Designing a minibinder against a clostridial YhcH/YjgK/YiaL family protein

The target was a YhcH/YjgK/YiaL family protein from Clostridia.

Target sequence: MLYDRLENIEQYTGLFENLDTAIAYIAEHDLDELPEGRTDIDGDKVYVKVTESDTAPSEDREFEMHEKYIDIQIDLSGVELFEVALGELEESAPYDETTDAALYKAPLSCAGVLGEDRFVIFMTNEAHKALVRAAGCDRVRKAIFKVARD

Starting minibinder: NIMGISTKEMEKFMREIRELGRKYGLTRKVPALRYLLFLIQKLNRNLNASKEKIKEIVKEILETIEKAKKKVEAEEMLKLLERTKNFFKKFQ

The predicted pose of the binder on its target:
């Protein structure tokens, strides 16, 4: 996972081409102007989804692991927690190509705050959960960039 | 480095822009500052490219500086952007 202030996002260029494409878009655009729903940046290689979503207690959220897409998550309004699983994973649902996700349980995680002009990048082999309630914030507006690993 | 552009000076400008952007709450409000940081990093990674490629990036840097200045009221940031502009004008 990569986690930093939005002002530092250019430091994470040079890893691979599709990530650079996403970072360039994030750097160049006013993200508050994005429409709700999907916006294509480079077809299926790089796109962004903007949604409004409820937060919930950590125990009501599952860990997800993606195989095809890296996530870049940025909250446009509100505050939430994310978690990255540490140690052993217990599979709770097998990989589903239609969602690009397998589901897991993990007893140990590290956590961080989304909102406050921060981003997190979750890699394709990294079990993570988001939309965890923080600071009494029940609802967020967020951008989720999908970045094809290949 | 065909143009002789100082990596140290570019990194210094980037650091100062980040620090003042955070100080005045400009990171999200002024996208041109983020894009300026992106372009300077792009140049720093392309110092061995053709002179033509380097000048294209420098041109975009200078244009982006002017966009950022239109959205910034903080005098300390405006002075920094002017110093940054004067540095990159040498390579256009």
């Amino acid at each position: 996972m990569l986690y930093d202030r939005l002002e530092n996002i250019e430091q994470y260029t040079g890893l691979f081409e599709n990530l650079d494409t996403a970072i360039a878009y994030i750097a160049e655009h006013d993200l508050d102007e994005l429409p709700e729903g999907r916006t294509d940046i480079d077809g299926d290689k790089v796109y962004v989804k903007v949604t409004e979503s409820d937060t919930a207690p950590s125990e009501d959220r599952e860990f997800e692991m993606h195989e095809k897409y890296i996530d870049i998550q940025i909250d446009l309004s509100g505050v939430e927690l994310f978690e990255v699983a540490l140690g052993e994973l217990e599979e709770s649902a097998p990989y589903d190509e239609t969602t690009d996700a397998a589901l897991y349980k993990a007893p140990l995680s590290c956590a961080g705050v989304l909102g406050e002009d921060r981003f997190v990048i979750f890699m394709t082999n990294e079990a993570h959960k988001a939309l965890v309630r923080a600071a009494g914030c029940d609802r967020v507006r967020k951008a989720i960039f999908k970045v094809a690993r290949d | 480095n065909i143009m002789g552009i100082s990596t140290k000076e570019m990194e210094k400008f980037m650091r100062e822009i980040r620090e003042l952007g955070r100080k005045y709450g400009l990171t999200r409000k002024v996208p041109a500052l983020r894009y300026l940081l992106f372009l300077i990093q792009k140049l720093n990674r392309n110092l061995n490219a053709s002179k033509e490629k380097i000048k294209e990036i420098v041109k975009e840097i200078l244009e982006t500086i002017e966009k950022a200045k239109k959205k910034v009221e903080a005098e300390e940031m405006l002075k920094l952007l002017e110093r940054t502009k004067n540095f990159f004008k040498k390579f256009q």

All structures and binding outcomes here were computed, and none was measured.

The first design carried R34W, which was predicted to weaken binding. In the binder's second helix, R34 had rested against target L6 and A27 and hydrogen-bonded to the backbone of I26 and H29. With tryptophan, the binder could not be placed reliably. A rigid ring probably could not reach those backbone groups as a flexible arginine had. The starting design remained the incumbent, the best so far.

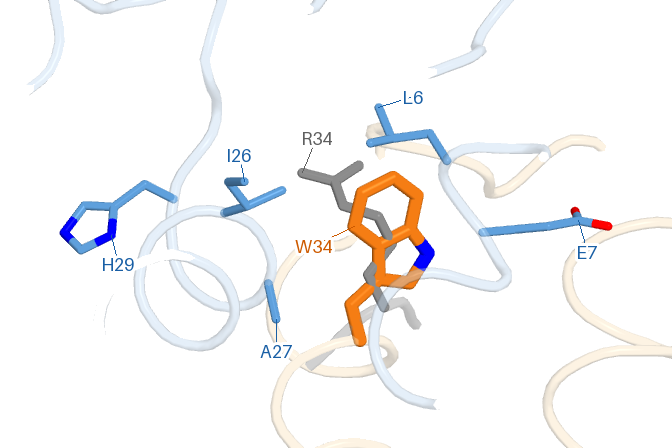
R34W is shown near target L6, I26, A27 and H29, with the old side chain gray, the new one orange and target residues blue. Dashes in these pictures mark polar contacts in a single prediction; the text follows the consensus of the predictions, so the two can differ.

Next came M14K, in the first helix, and predicted affinity rose sharply. The methionine had only grazed target E10, whereas lysine formed a salt bridge with it. The two side chains have similar reach, so the gain most likely came from putting a positive charge beside the carboxylate. This design became the incumbent.

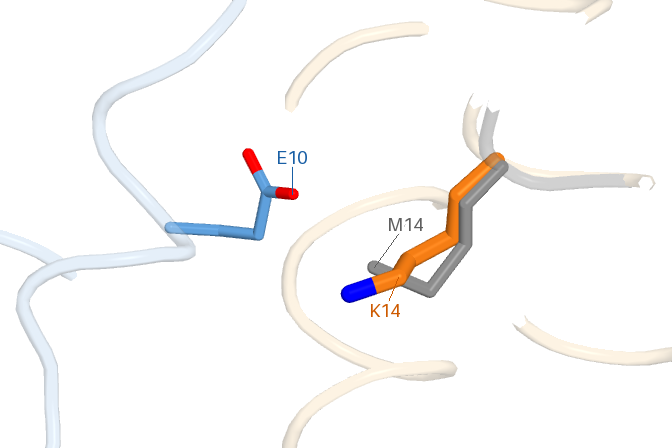
M14K is shown with target E10.

One turn along that helix, R18K was computed to be favorable. Like the arginine, lysine touched target E7, hydrogen-bonded to N8 and paired with E10, while binder T27 lost its hydrogen bond to target E7. These contacts did not explain the gain. K18 was carried forward alongside K14.

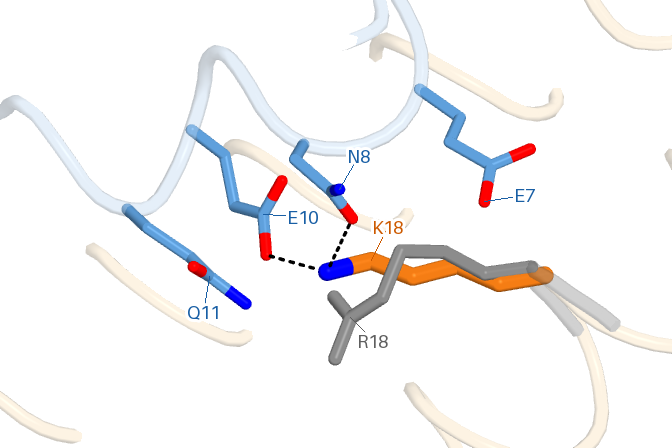
R18K is shown among target E7, N8, E10 and Q11.

With P31L, early in the second helix, the modelled interface deteriorated badly. Proline had sat against H29 and D30 in a target loop, and the leucine variant had no dependable bound arrangement. Proline is compact and often suits the start of a helix, so leucine may have crowded the contact or changed the local backbone. The incumbent kept P31.

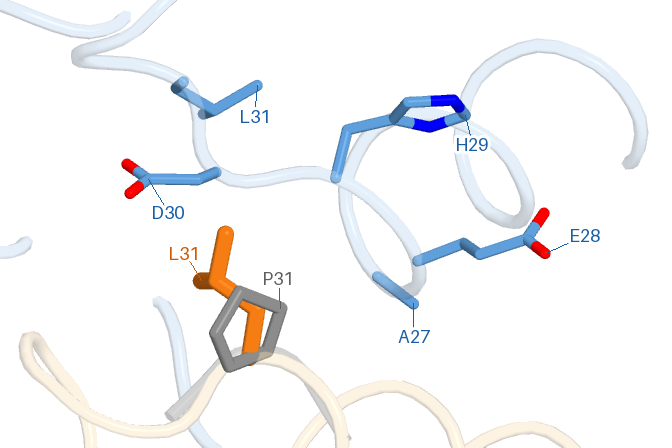
P31L is laid onto the incumbent's pose, near target H29, D30 and L31.

Farther along the second helix, R45Q was predicted to be neutral. Arginine had hydrogen-bonded to both the side chain and the backbone of target T13. Glutamine kept only the side-chain bond, and binder R28 lost some contact with target D117. Apparently a neutral polar residue could serve here, but with no clear gain, R45 stayed.

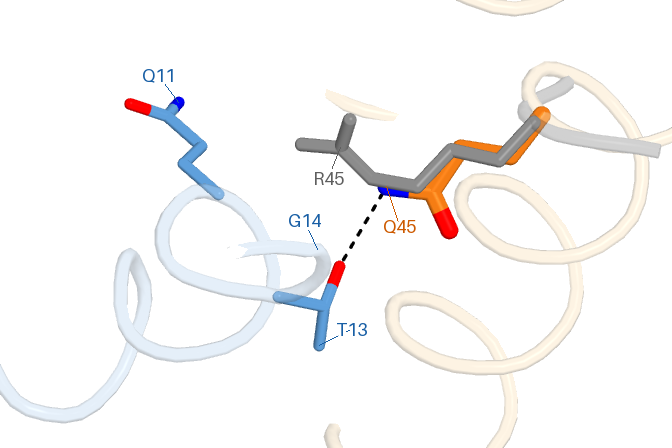
R45Q is shown beside target Q11, T13 and G14.

Back at binder position 34, R34Y was predicted to weaken binding greatly. As with tryptophan, no trustworthy placement emerged, leaving no new contacts to inspect. The two results suggested that an aromatic ring was a poor substitute for an arginine that could both lie against target L6 and A27 and donate hydrogen bonds to the backbone of I26 and H29. R34 was retained.

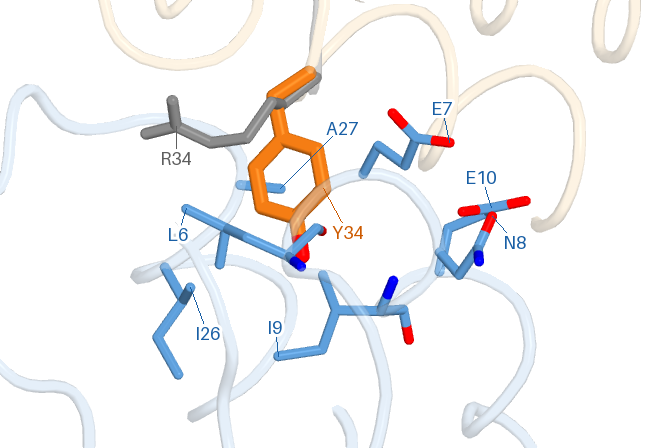
R34Y is overlaid on the incumbent's pose, near target L6, I26 and A27.

In the loop between the binder's first two helices, R28W was computed to be unfavorable. Arginine had formed salt bridges with target D32 and D117 and a hydrogen bond to the backbone of L76. Tryptophan instead nestled against target L6, L31, I74 and L76 and hydrogen-bonded to D32, while binder R45 lost its bond to the target T13 backbone. The added hydrophobic contact seemingly did not repay the lost polar interactions, and the edit was dropped.

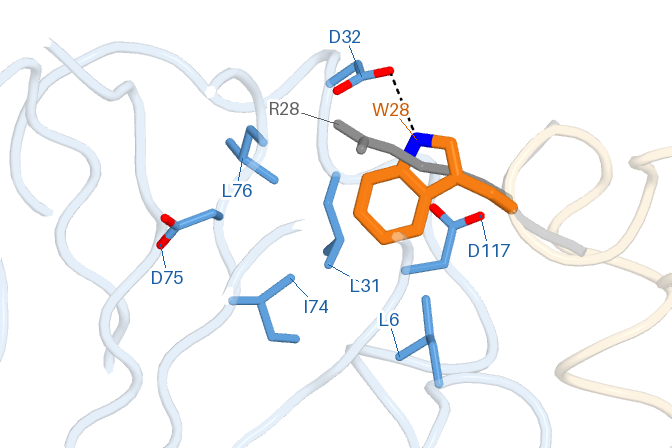
R28W is shown with target L6, L31, D32, I74, L76 and D117.

Predicted affinity also fell with R28P. Proline touched target D117 but gave up the salt bridges and the bond to the L76 backbone, and binder K18 no longer rested on target E7. A small, uncharged ring has no way to pair with acidic side chains, which probably accounted for the loss. The incumbent stood.

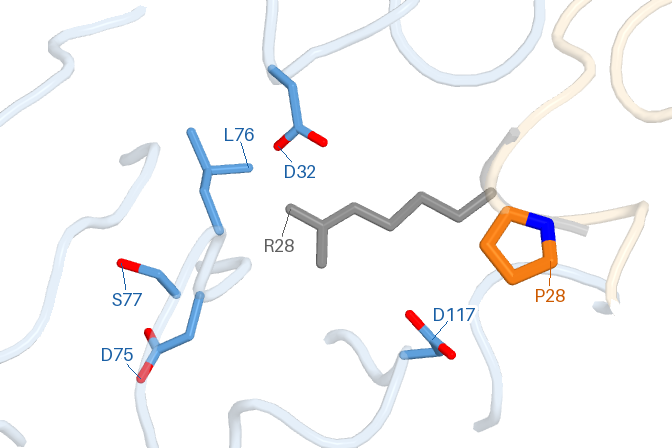
R28P is shown near target D32, L76 and D117.

The next design, K18Y in the first helix, was predicted to be strongly deleterious. Lysine had engaged target E7, N8 and E10, whereas the tyrosine variant could not be positioned with any certainty. Lost charge, added bulk or both could have been responsible. K18 stayed.

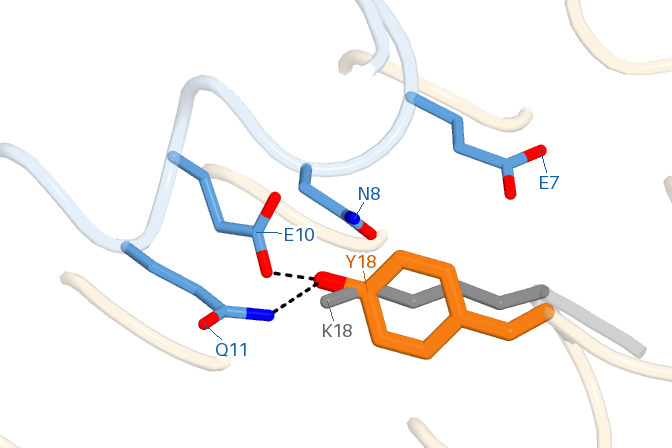
K18Y is shown among target E7, N8, E10 and Q11.

With K18D, predicted affinity fell steeply as well. Again the bound arrangement was uncertain, but the chemistry suggested a reason: a positive partner for target E10 had become a short, negative side chain, likely to be repelled by both E7 and E10. The edit was discarded.

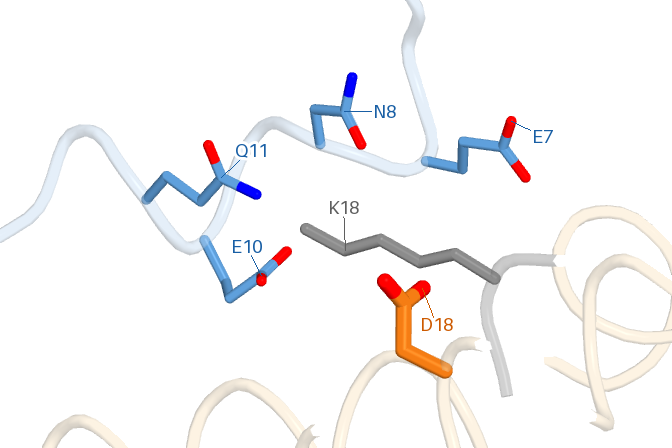
K18D is shown with target E7, N8, E10 and Q11.

In the second helix, L37E made the modelled interface deteriorate severely. Leucine had lain against target E10. Glutamate still did, but brought a negative charge close to E10's own. Nearby, binder K14 gained contact with E10, and binder K18 traded its hydrogen bond to target N8 for one to the E7 backbone. Charge repulsion was the likeliest cause, and the incumbent kept L37.

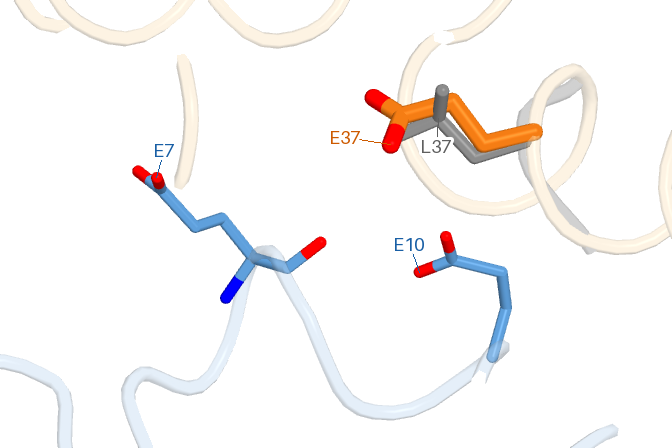
L37E is shown beside target E7 and E10.

Another loop edit, R28L, was computed to be highly unfavorable. Leucine touched target L6 and D117, but arginine's salt bridges and its bond to the L76 backbone were gone, as was the bond from binder R45 to the target T13 backbone. Tryptophan, proline and leucine had all removed the same charge pairing, which pointed to its importance, although the contacts did not show why leucine fared worst. R28 remained.

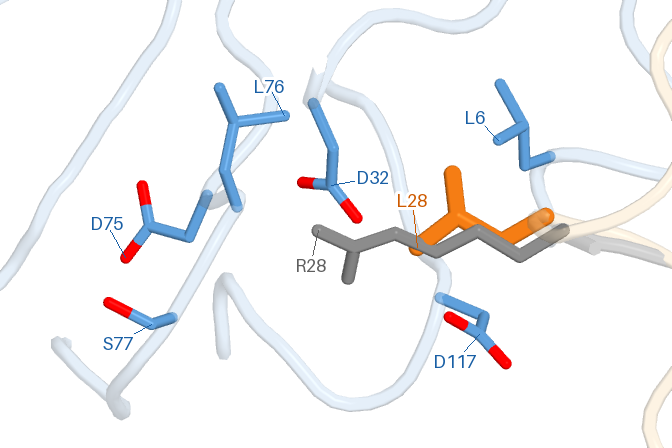
R28L is shown near target L6, D32, L76 and D117.

Reversing a charge in the first helix, R22D was predicted to weaken binding substantially. Arginine had lain along target E7 and formed a salt bridge with it, despite being near the positive target R5. Aspartate did the opposite, pairing with R5 while facing the like charge of E7, and binder R45 again lost its backbone bond to target T13. E7 appeared to be the more valuable partner, and the incumbent was unchanged.

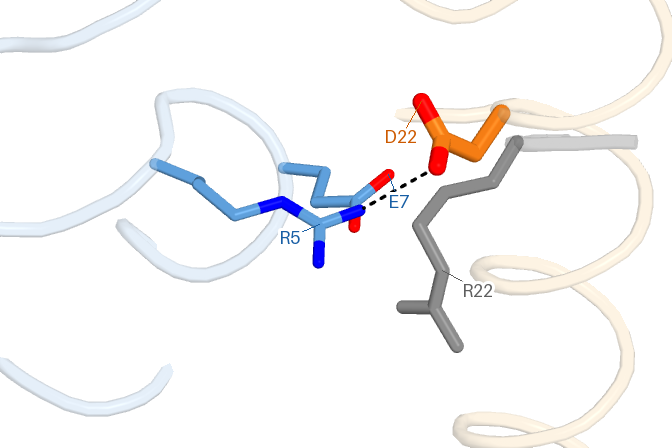
R22D is shown with target R5 and E7.

K18N brought a large fall in predicted affinity. Asparagine preserved the contact with target E7 and the hydrogen bond to N8, and binder T27 even regained its bond to E7. What disappeared was the salt bridge to target E10. Together with the tyrosine and aspartate results, this argued that binder position 18 needed a positive charge, so that hydrogen bonding alone was insufficient. Lysine was kept.

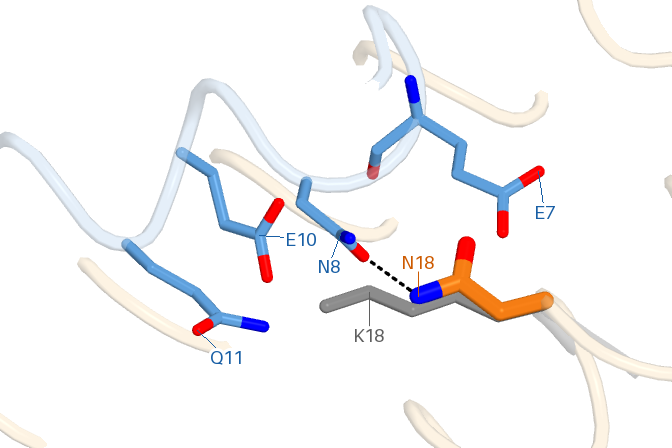
K18N is shown among target E7, N8, E10 and Q11.

R22I was predicted to be deleterious. Isoleucine still touched target E7 and removed the like-charge encounter with R5, but it could form no salt bridge. The penalty was milder than for aspartate, consistent with losing an attraction to E7 without adding a repulsion. R22 stayed in place.

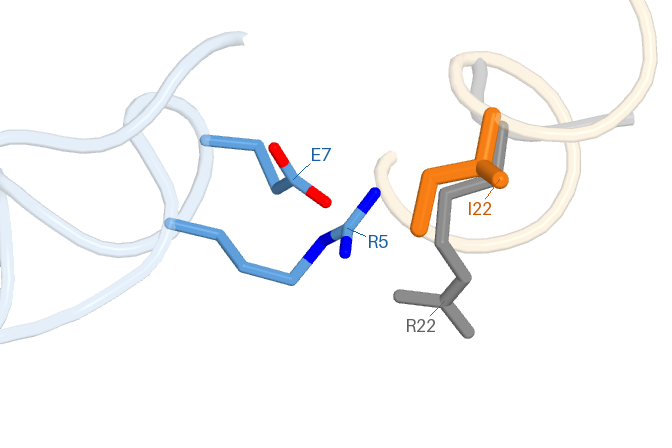
R22I is shown beside target R5 and E7.

At the neighboring position in the first helix, G21M improved the modelled interface. Glycine had made no lasting contact with the target, while methionine reached across to lie against target E7, and binder T27 recovered its hydrogen bond to that residue. The added contact probably helped, as may methionine's greater tendency to form a helix. This design became the incumbent.

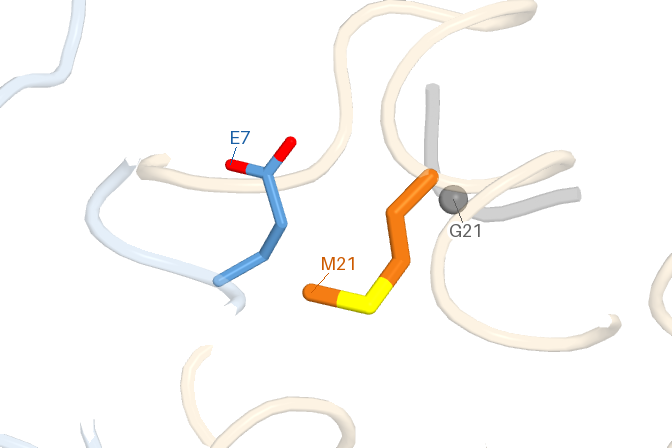
G21M is shown with target E7.

The best design overall therefore combined M14K, R18K and G21M. Its interface was modelled with confidence, and its predicted binding was far stronger than that of the start.

Final minibinder: NIMGISTKEMEKFKREIKELMRKYGLTRKVPALRYLLFLIQKLNRNLNASKEKIKEIVKEILETIEKAKKKVEAEEMLKLLERTKNFFKKFQ

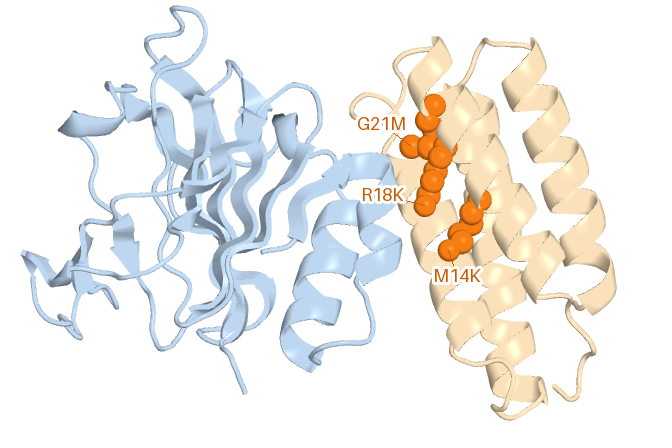
The whole final complex is shown with the target pale blue, the binder pale orange and the side chains that differ from the start as orange spheres.

For this target, the predictions favored positive side chains facing its acidic ones: lysines at binder positions 14 and 18 for target E10, R22 for target E7, and R28 for target D32 and D117. They also favored binder R34 against the target backbone at I26 and H29, compact P31 against target H29 and D30, and uncharged M21 and L37 against target E7 and E10, respectively. Binder position 45 accepted either arginine or glutamine as a partner for target T13. Binder T27, Y35, F38 and Q41 completed the interface, with F38 covering target T13, I23, A24 and A27, but these were never varied. The predictions argued against acidic residues at binder positions 18, 22 and 37, aromatic rings at 18 and 34, leucine at 31, and giving up a salt bridge for hydrophobic contact or a hydrogen bond alone.